The target is gamma-D-glutamyl-L-diamino acid endopeptidase 1 from Pelotomaculum.

Target sequence: MLQTNPCPPGSSTYTVMAGDSLYLISEKLNVPFTLLYAANRGVDPSNLQIGQVLCIPPNPCTGNTYPLVIEEGFTLSQIGIWYGLTVEEIIAANPGVDPDNLQVGQILCLPVKKR

Starting minibinder sequence: QFVLFLILMTKYEIGKRTKDIEEFEEVKKALEKLLKETKNDKELYNLVKEQVKIVEKELEKLREEENQ

Structure prediction before any mutation:
């Protein structure tokens, strides 16, 4: 199910405190930055206000993977180049993905590879 | 541009989990280039500037761990 405005299904909330940034909140709550940003696109990440309420989305990716939110123009081939993955590895980590029909807002779970 | 920033944020987060110093050095260099290109976009410039500092701090930490 595509995310809607307001919060994505299963989200909790967080109230912005003094000294917060979107990155620091992602670290404090152990929520991937890309998911946090995607759940709060109407928010100016450079100008958070104390008392502002953010959506804290669930992370659908499990194991040794990291979520990537699809933006306009992304392809599996380009994603593979950016992160050092083959298209086959990405597909294996995302059962049922249609490599020719990625949707903006779709979440892919990227294998975290060691050197 | 903002999409490139998101790409680099993901590279950083993956590199942090793999403790990949070479990846961090590449991300830092790309962020520094992006910082120069975004001087006229105050919001993005500030986000990139903050991220450059974060990456530098993490890289220093990993280099210290390697030297133990």
């Amino acid at each position: 199910m595509l995310q809607t405005n307001p919060c994505p299904p299963g989200s909790s909330t967080y109230t912005v405190m003094a000294g917060d940034s979107l990155y620091l909140i992602s670290e404090k709550l152990n929520v991937p930055f890309t998911l946090l940003y995607a759940a709060n696109r109407g928010v100016d990440p450079s100008n958070l206000q104390i008392g502002q309420v953010l959506c804290i989305p669930p992370n659908p990716c499990t194991g040794n993977t990291y979520p990537l939110v699809i933006e306009e123009g992304f392809t599996l081939s380009q994603i593979g180049i950016w992160y050092g993955l083959t298209v086959e590895e990405i597909i294996a980590a995302n059962p049922g993905v249609d490599p020719d029909n990625l949707q903006v807002g779709q979440i892919l779970c990227l294998p975290v590879k060691k050197r | 541009q903002f999409v490139l920033f998101l790409i680099l944020m993901t590279k950083y987060e993956i590199g942090k989990r793999t403790k990949d110093i070479e990846e961090f050095e590449e991300v830092k260099k790309a962020l520094e280039k992006l910082l120069k290109e975004t001087k006229n976009d105050k919001e993005l410039y500030n986000l990139v500037k903050e991220q450059v500092k974060i990456v530098e701090k993490e890289l220093e930490k990993l280099r210290e761990e390697e030297n133990q």

All structures and binding outcomes here were computed, and none was measured.

The first round combined T10I in the binder's first helix with L47V and I54Q in its third. T10 had rested on the target's Y66 and Y83, L47 on its P45 and S46, and I54 on its Y23. Predicted affinity was essentially unchanged, so the starting design remained the template. I10 also reached the target's T34 and L68, while V47 lost S46 and the binder's E50 lost a hydrogen bond to the target's S21. Gains and losses may have cancelled.

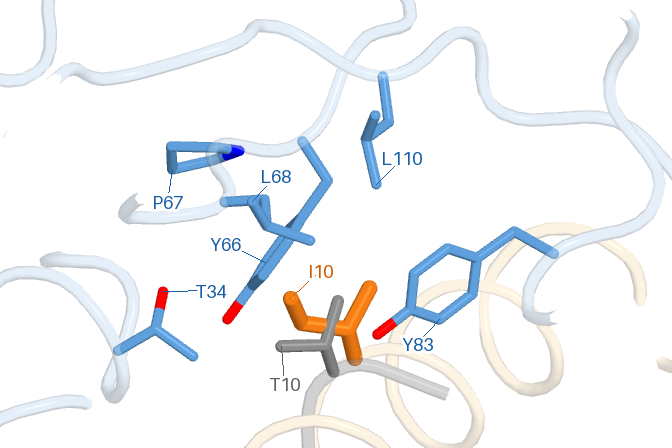
T10I beside the target's T34, Y66, L68 and Y83, with the old side chain gray, the new one orange and target residues blue. Throughout, dashed lines are the polar contacts of just the one model drawn; the text goes by what most predictions agree on, which may be fewer bonds.

Next came E43S and N46K, both in the third helix. E43 had sat near the target's similarly charged D44, and N46 had made no lasting contact. Computed binding improved, and the pair entered the template. S43 hydrogen-bonded to the target's S46, and K46 to that serine's backbone. Trading repulsion for hydrogen bonds probably helped, though neither mutation was tested alone.

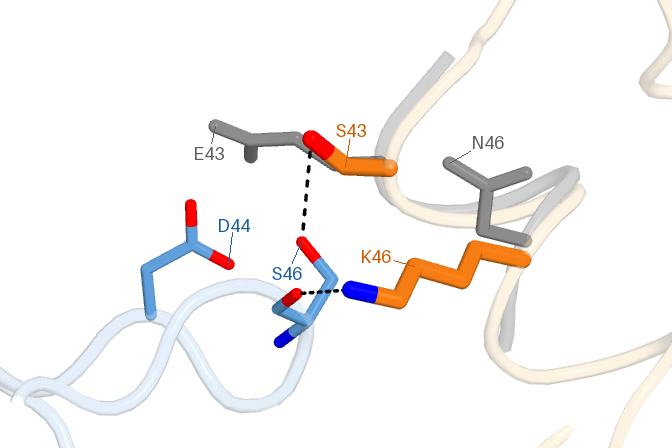
E43S and N46K near the target's D44 and S46.

K11R changed a first-helix lysine that lay against the target's Y83 and hydrogen-bonded to the backbone of its W82. The variant ranked above the template for predicted binding and replaced it. Arginine gave up the hydrogen bond but kept Y83 and reached the target's R115. The added packing may have outweighed bringing two positive charges together.

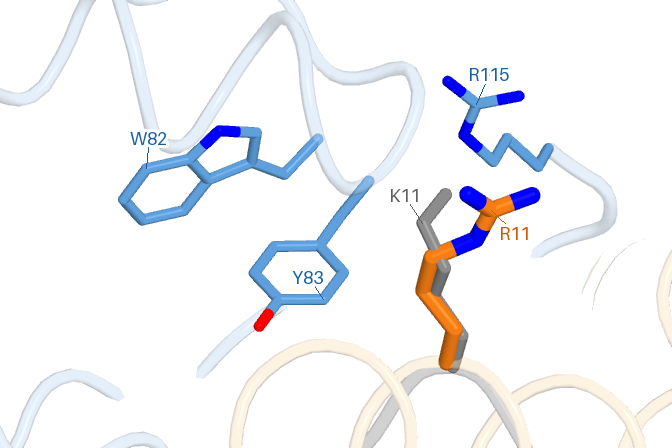
K11R with the target's W82, Y83 and R115.

V3I lengthened a side chain near the binder's N-terminus that touched the target's F74. The binder was expected to bind about as before, and valine stayed. Isoleucine added a contact with the target's E71, but a charged neighbor presumably offers little to a hydrocarbon.

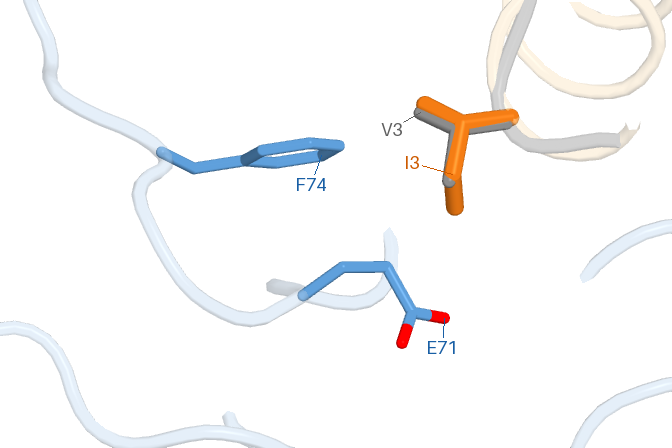
V3I next to the target's E71 and F74.

R11F put an aromatic ring in place of the arginine lying against the target's Y83 and R115. Modelled affinity fell steeply, and R11 was retained. Phenylalanine touched both residues and removed the like-charge pairing, so the contacts do not readily explain the drop. Since lysine and arginine both fared better, the position may prefer a flexible chain with a polar tip.

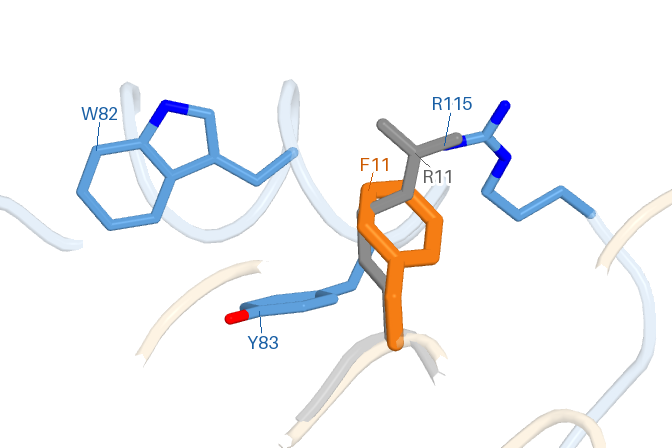
R11F among the target's W82, Y83 and R115.

E23R reversed the charge of a glutamate in the binder's second helix that leaned on the target's R115. This variant was predicted to bind far more weakly than the template and was dropped. The new arginine only grazed the target's Y83 and R115, and the binder's R11 lost R115 too. The glutamate may have been offsetting the positive charges gathered there.

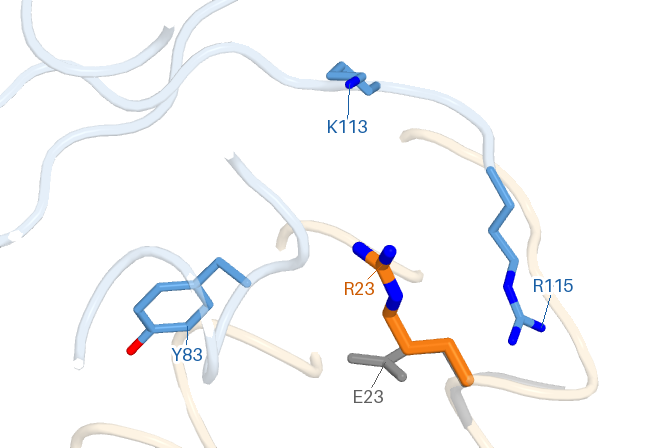
E23R near the target's Y83, K113 and R115.

The following round joined M9V and E13D in the first helix with Q51A in the third. M9 had packed against the target's Y23 and F33, E13 had touched its Y66 close to the acidic E27, and Q51 had just brushed its Y23. Predicted affinity rose, and all three were carried forward. V9 kept both aromatic partners, and D13 gained a hydrogen bond to Y66 while staying near E27. A51 and the binder's F5 now both lay against the target's Y23. Smaller side chains may have let the helices settle closer, but no single mutation can take the credit.

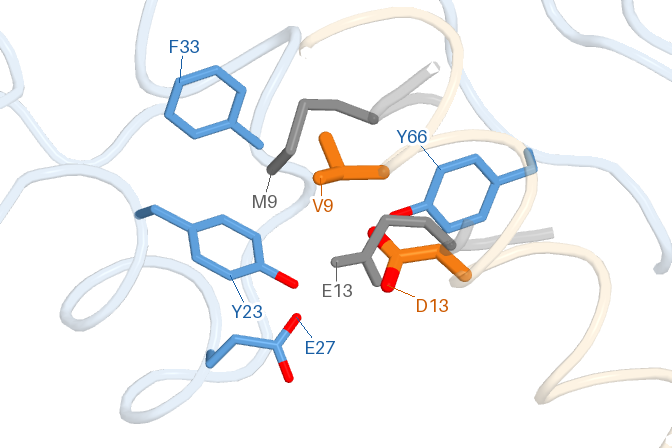
E13D and M9V with the target's Y23, E27, F33 and Y66.

L6I rearranged a first-helix leucine that by now only skimmed several target residues, including F33 and Y37. Computed binding held level, and the template kept leucine. Isoleucine sat more firmly on those two rings, but the binder's I7 stopped packing against the target's Y83, perhaps offsetting the gain.

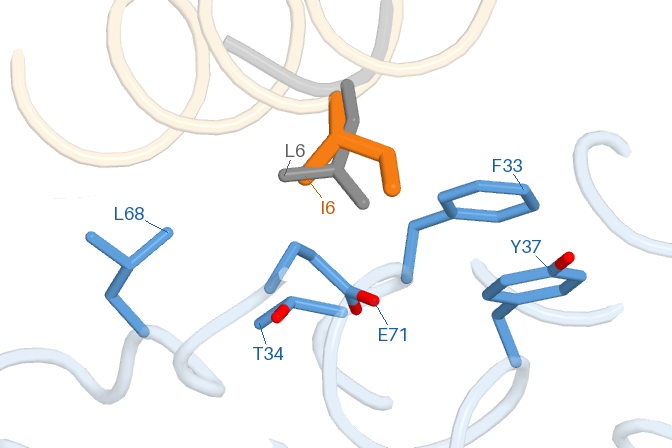
L6I beside the target's F33, T34, Y37, L68 and E71.

E23T swapped the second-helix glutamate on the target's R115 for a short, neutral residue. It ranked below the template for predicted binding and was set aside. Threonine found no steady partner, and the binder's R11 again lost R115. Removing the negative charge cost less than reversing it, consistent with an electrostatic role.

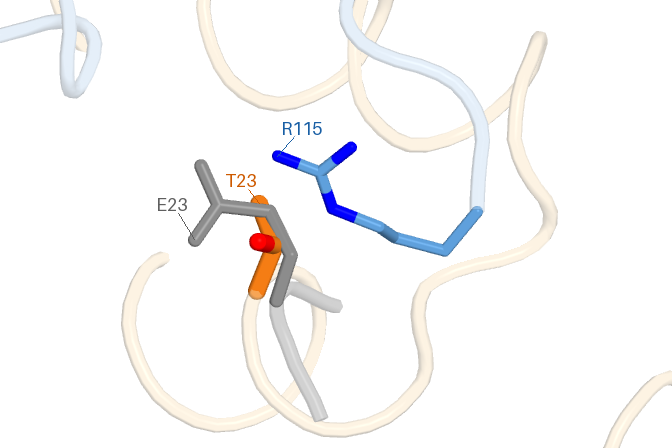
E23T and the target's R115.

E23T was then combined with K42P and I54T in the third helix. Besides the glutamate on R115, this replaced a lysine with no regular target contact and an isoleucine on the target's Y23 and E27. The binder was expected to bind less readily, so the template stood. T54 kept both partners, P42 had none, and T23 hardly reached R115. The binder's D20 formed a salt bridge with R115, apparently without making up for the missing glutamate.

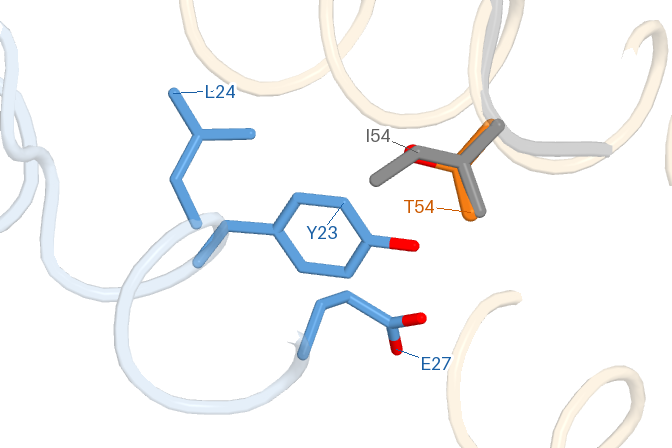
I54T against the target's Y23, L24 and E27.

Another combination put E23T with T18A and K61E. T18, at the end of the first helix, had touched the target's K113 and K114, E23 its R115, and the third-helix K61 nothing consistently. Modelled affinity was lower, and none was kept. A18 held both lysines and E61 stayed clear of the target, while the binder's R11 once more lost R115. E23T could account for the decline by itself.

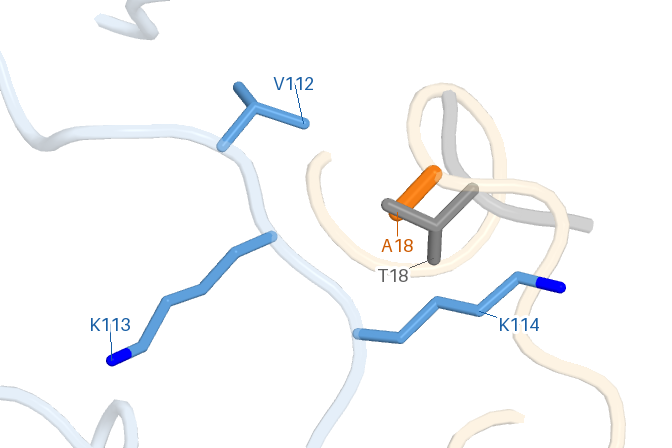
T18A by the target's V112, K113 and K114.

V9L, E23Q and I54L came next, one in each helix. V9 had contacted the target's Y23 and F33, E23 its R115, and I54 its Y23 and E27. The variant was predicted to bind much more weakly and was discarded. L9 kept its partners, L54 traded E27 for the target's L24, and Q23 lost steady contact. Glutamine has roughly glutamate's shape without its charge, which again points to the charge, though the leucines may have contributed.

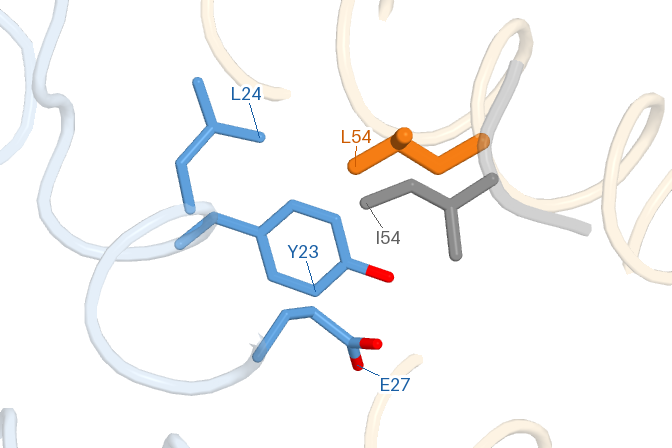
I54L with the target's Y23, L24 and E27.

D13K reversed the charge of the first-helix aspartate that hydrogen-bonded to the target's Y66 and sat near its E27. Predicted affinity went up, and lysine joined the template. K13 lost the hydrogen bond but still lay along Y66, and it took over a salt bridge to E27 from the binder's K16. Both acids tried here had faced a like charge, so turning repulsion into attraction is the likely explanation.

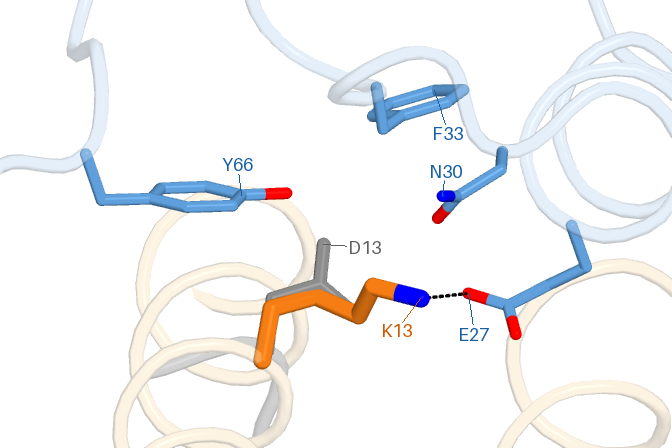
D13K among the target's E27, N30, F33 and Y66.

R17M and T18E, at the end of the first helix, were then tried with E23T. R17 had hydrogen-bonded to the target's backbone at G63 and T65 and touched its V112. T18 had met V112, K113 and K114, and E23 had met R115. Computed binding weakened drastically, and the template was kept. The variant could not be placed on the target with confidence, so no contacts could be read. E23T alone had cost less, suggesting that one or both of the others added harm.

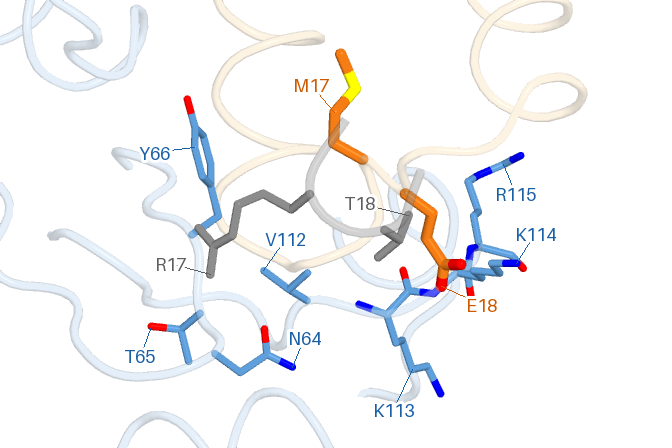
R17M and T18E, laid onto the template's pose, near the target's T65, V112, K113 and K114.

T10Y enlarged the first-helix threonine resting on the target's Y66 and Y83. It ranked beneath the template for predicted binding and was not adopted. Tyrosine hydrogen-bonded to the backbone of Y66 and also reached the target's P67, L68 and L110. However, the binder's I7 lost its backbone hydrogen bond to Y83, and its F2 and T18 each lost a contact. The bulky ring may have nudged the helix out of place.

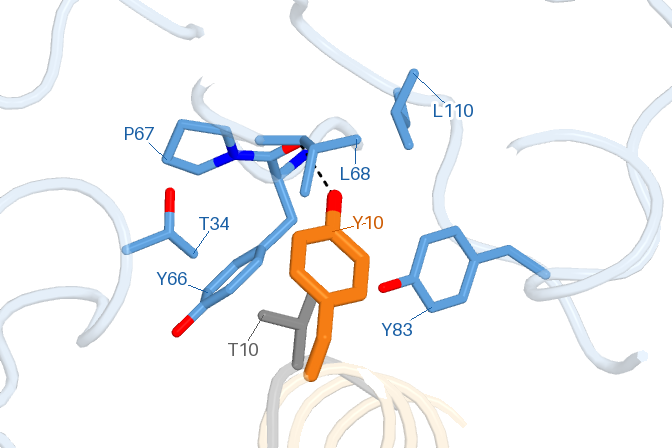
T10Y with the target's Y66, P67, L68, Y83 and L110.

Y12A removed a first-helix ring that now only glanced off the target's Y23 and E27. The binder was expected to bind much as before, and tyrosine stayed. Alanine made no lasting contact, so the ring had probably contributed little.

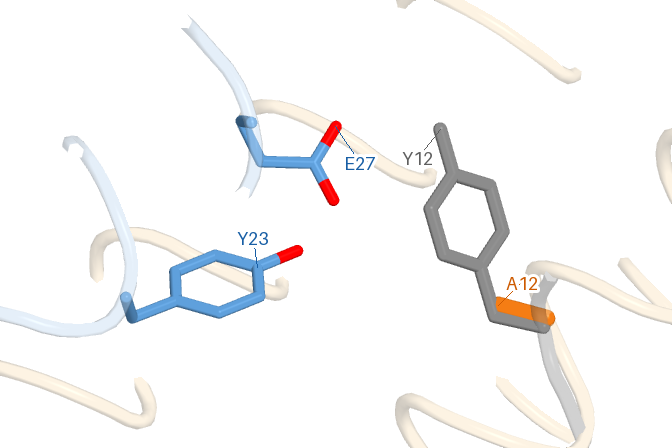
Y12A near the target's Y23 and E27.

D20M altered the loop after the first helix, where aspartate lay against the target's K114. Modelled affinity dropped sharply, and D20 was retained. No reliable binding arrangement emerged, leaving the cause uncertain. Aspartate may complement this basic stretch of the target, help shape the binder's turn, or both.

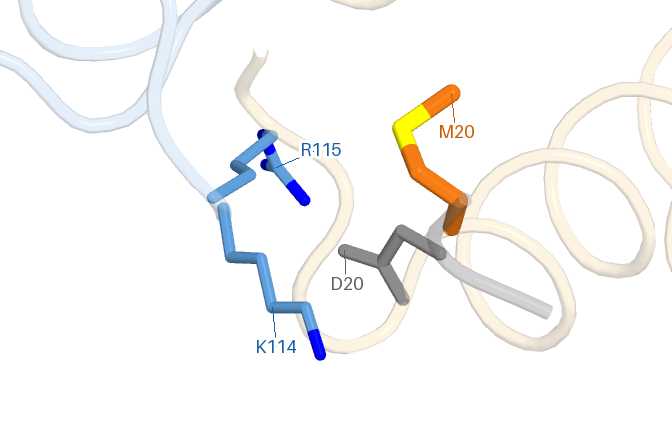
D20M, laid onto the template's pose, beside the target's K114 and R115.

R17L replaced the first-helix arginine that touched the target's V112 and bonded to its backbone at G63 and T65. The variant was predicted to bind about as strongly as the template, which kept arginine. Leucine preserved only the V112 contact, so the hydrogen bonds appear dispensable. Losing them was therefore probably not enough to explain the earlier result for R17M with T18E and E23T.

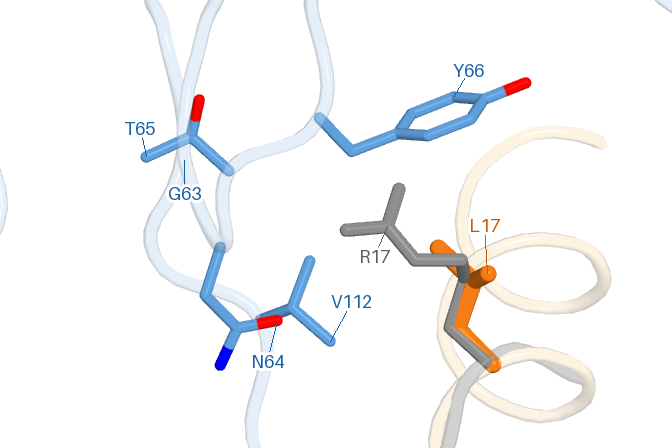
R17L with the target's G63, T65 and V112.

The best design was the template that emerged from the D13K round. It differed from the start by M9V, K11R, E13K, E43S, N46K and Q51A, had a confidently modelled interface, and was predicted to bind far better.

Final sequence: QFVLFLILVTRYKIGKRTKDIEEFEEVKKALEKLLKETKNDKSLYKLVKEAVKIVEKELEKLREEENQ

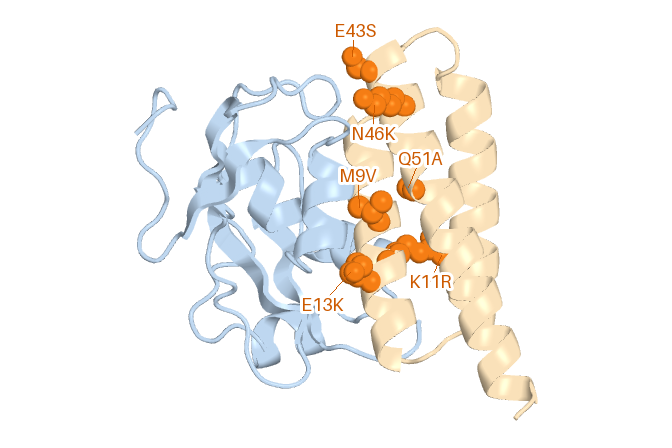
The final complex, with the target pale blue, the binder pale orange and side chains that differ from the start as orange spheres.

The predictions favored a first helix that laid hydrophobic side chains on the target's aromatic rings: F2 on F33 and Y37, V3 on F74, F5 and V9 on Y23 and F33, I7 on W82 and Y83, and I14 on Y66. Binder position 10 did better with threonine than with a bulky tyrosine, while the changes tried at 3, 6, 12 and, with leucine, 17 made little difference. In the third helix, the favored design placed hydrogen-bonding S43 and K46 by the target's S46, avoided an acid beside its D44, and set A51 and I54 against its Y23.

The clearest predicted preferences involved charged residues. They favored lysine over an acid at binder position 13, opposite the target's E27, and arginine at 11, against its Y83 and R115. They also favored keeping the binder's D20 and E23 facing the target's K114 and R115. The mutations most worth avoiding were phenylalanine at 11, methionine at 20 and any that took the negative charge from 23.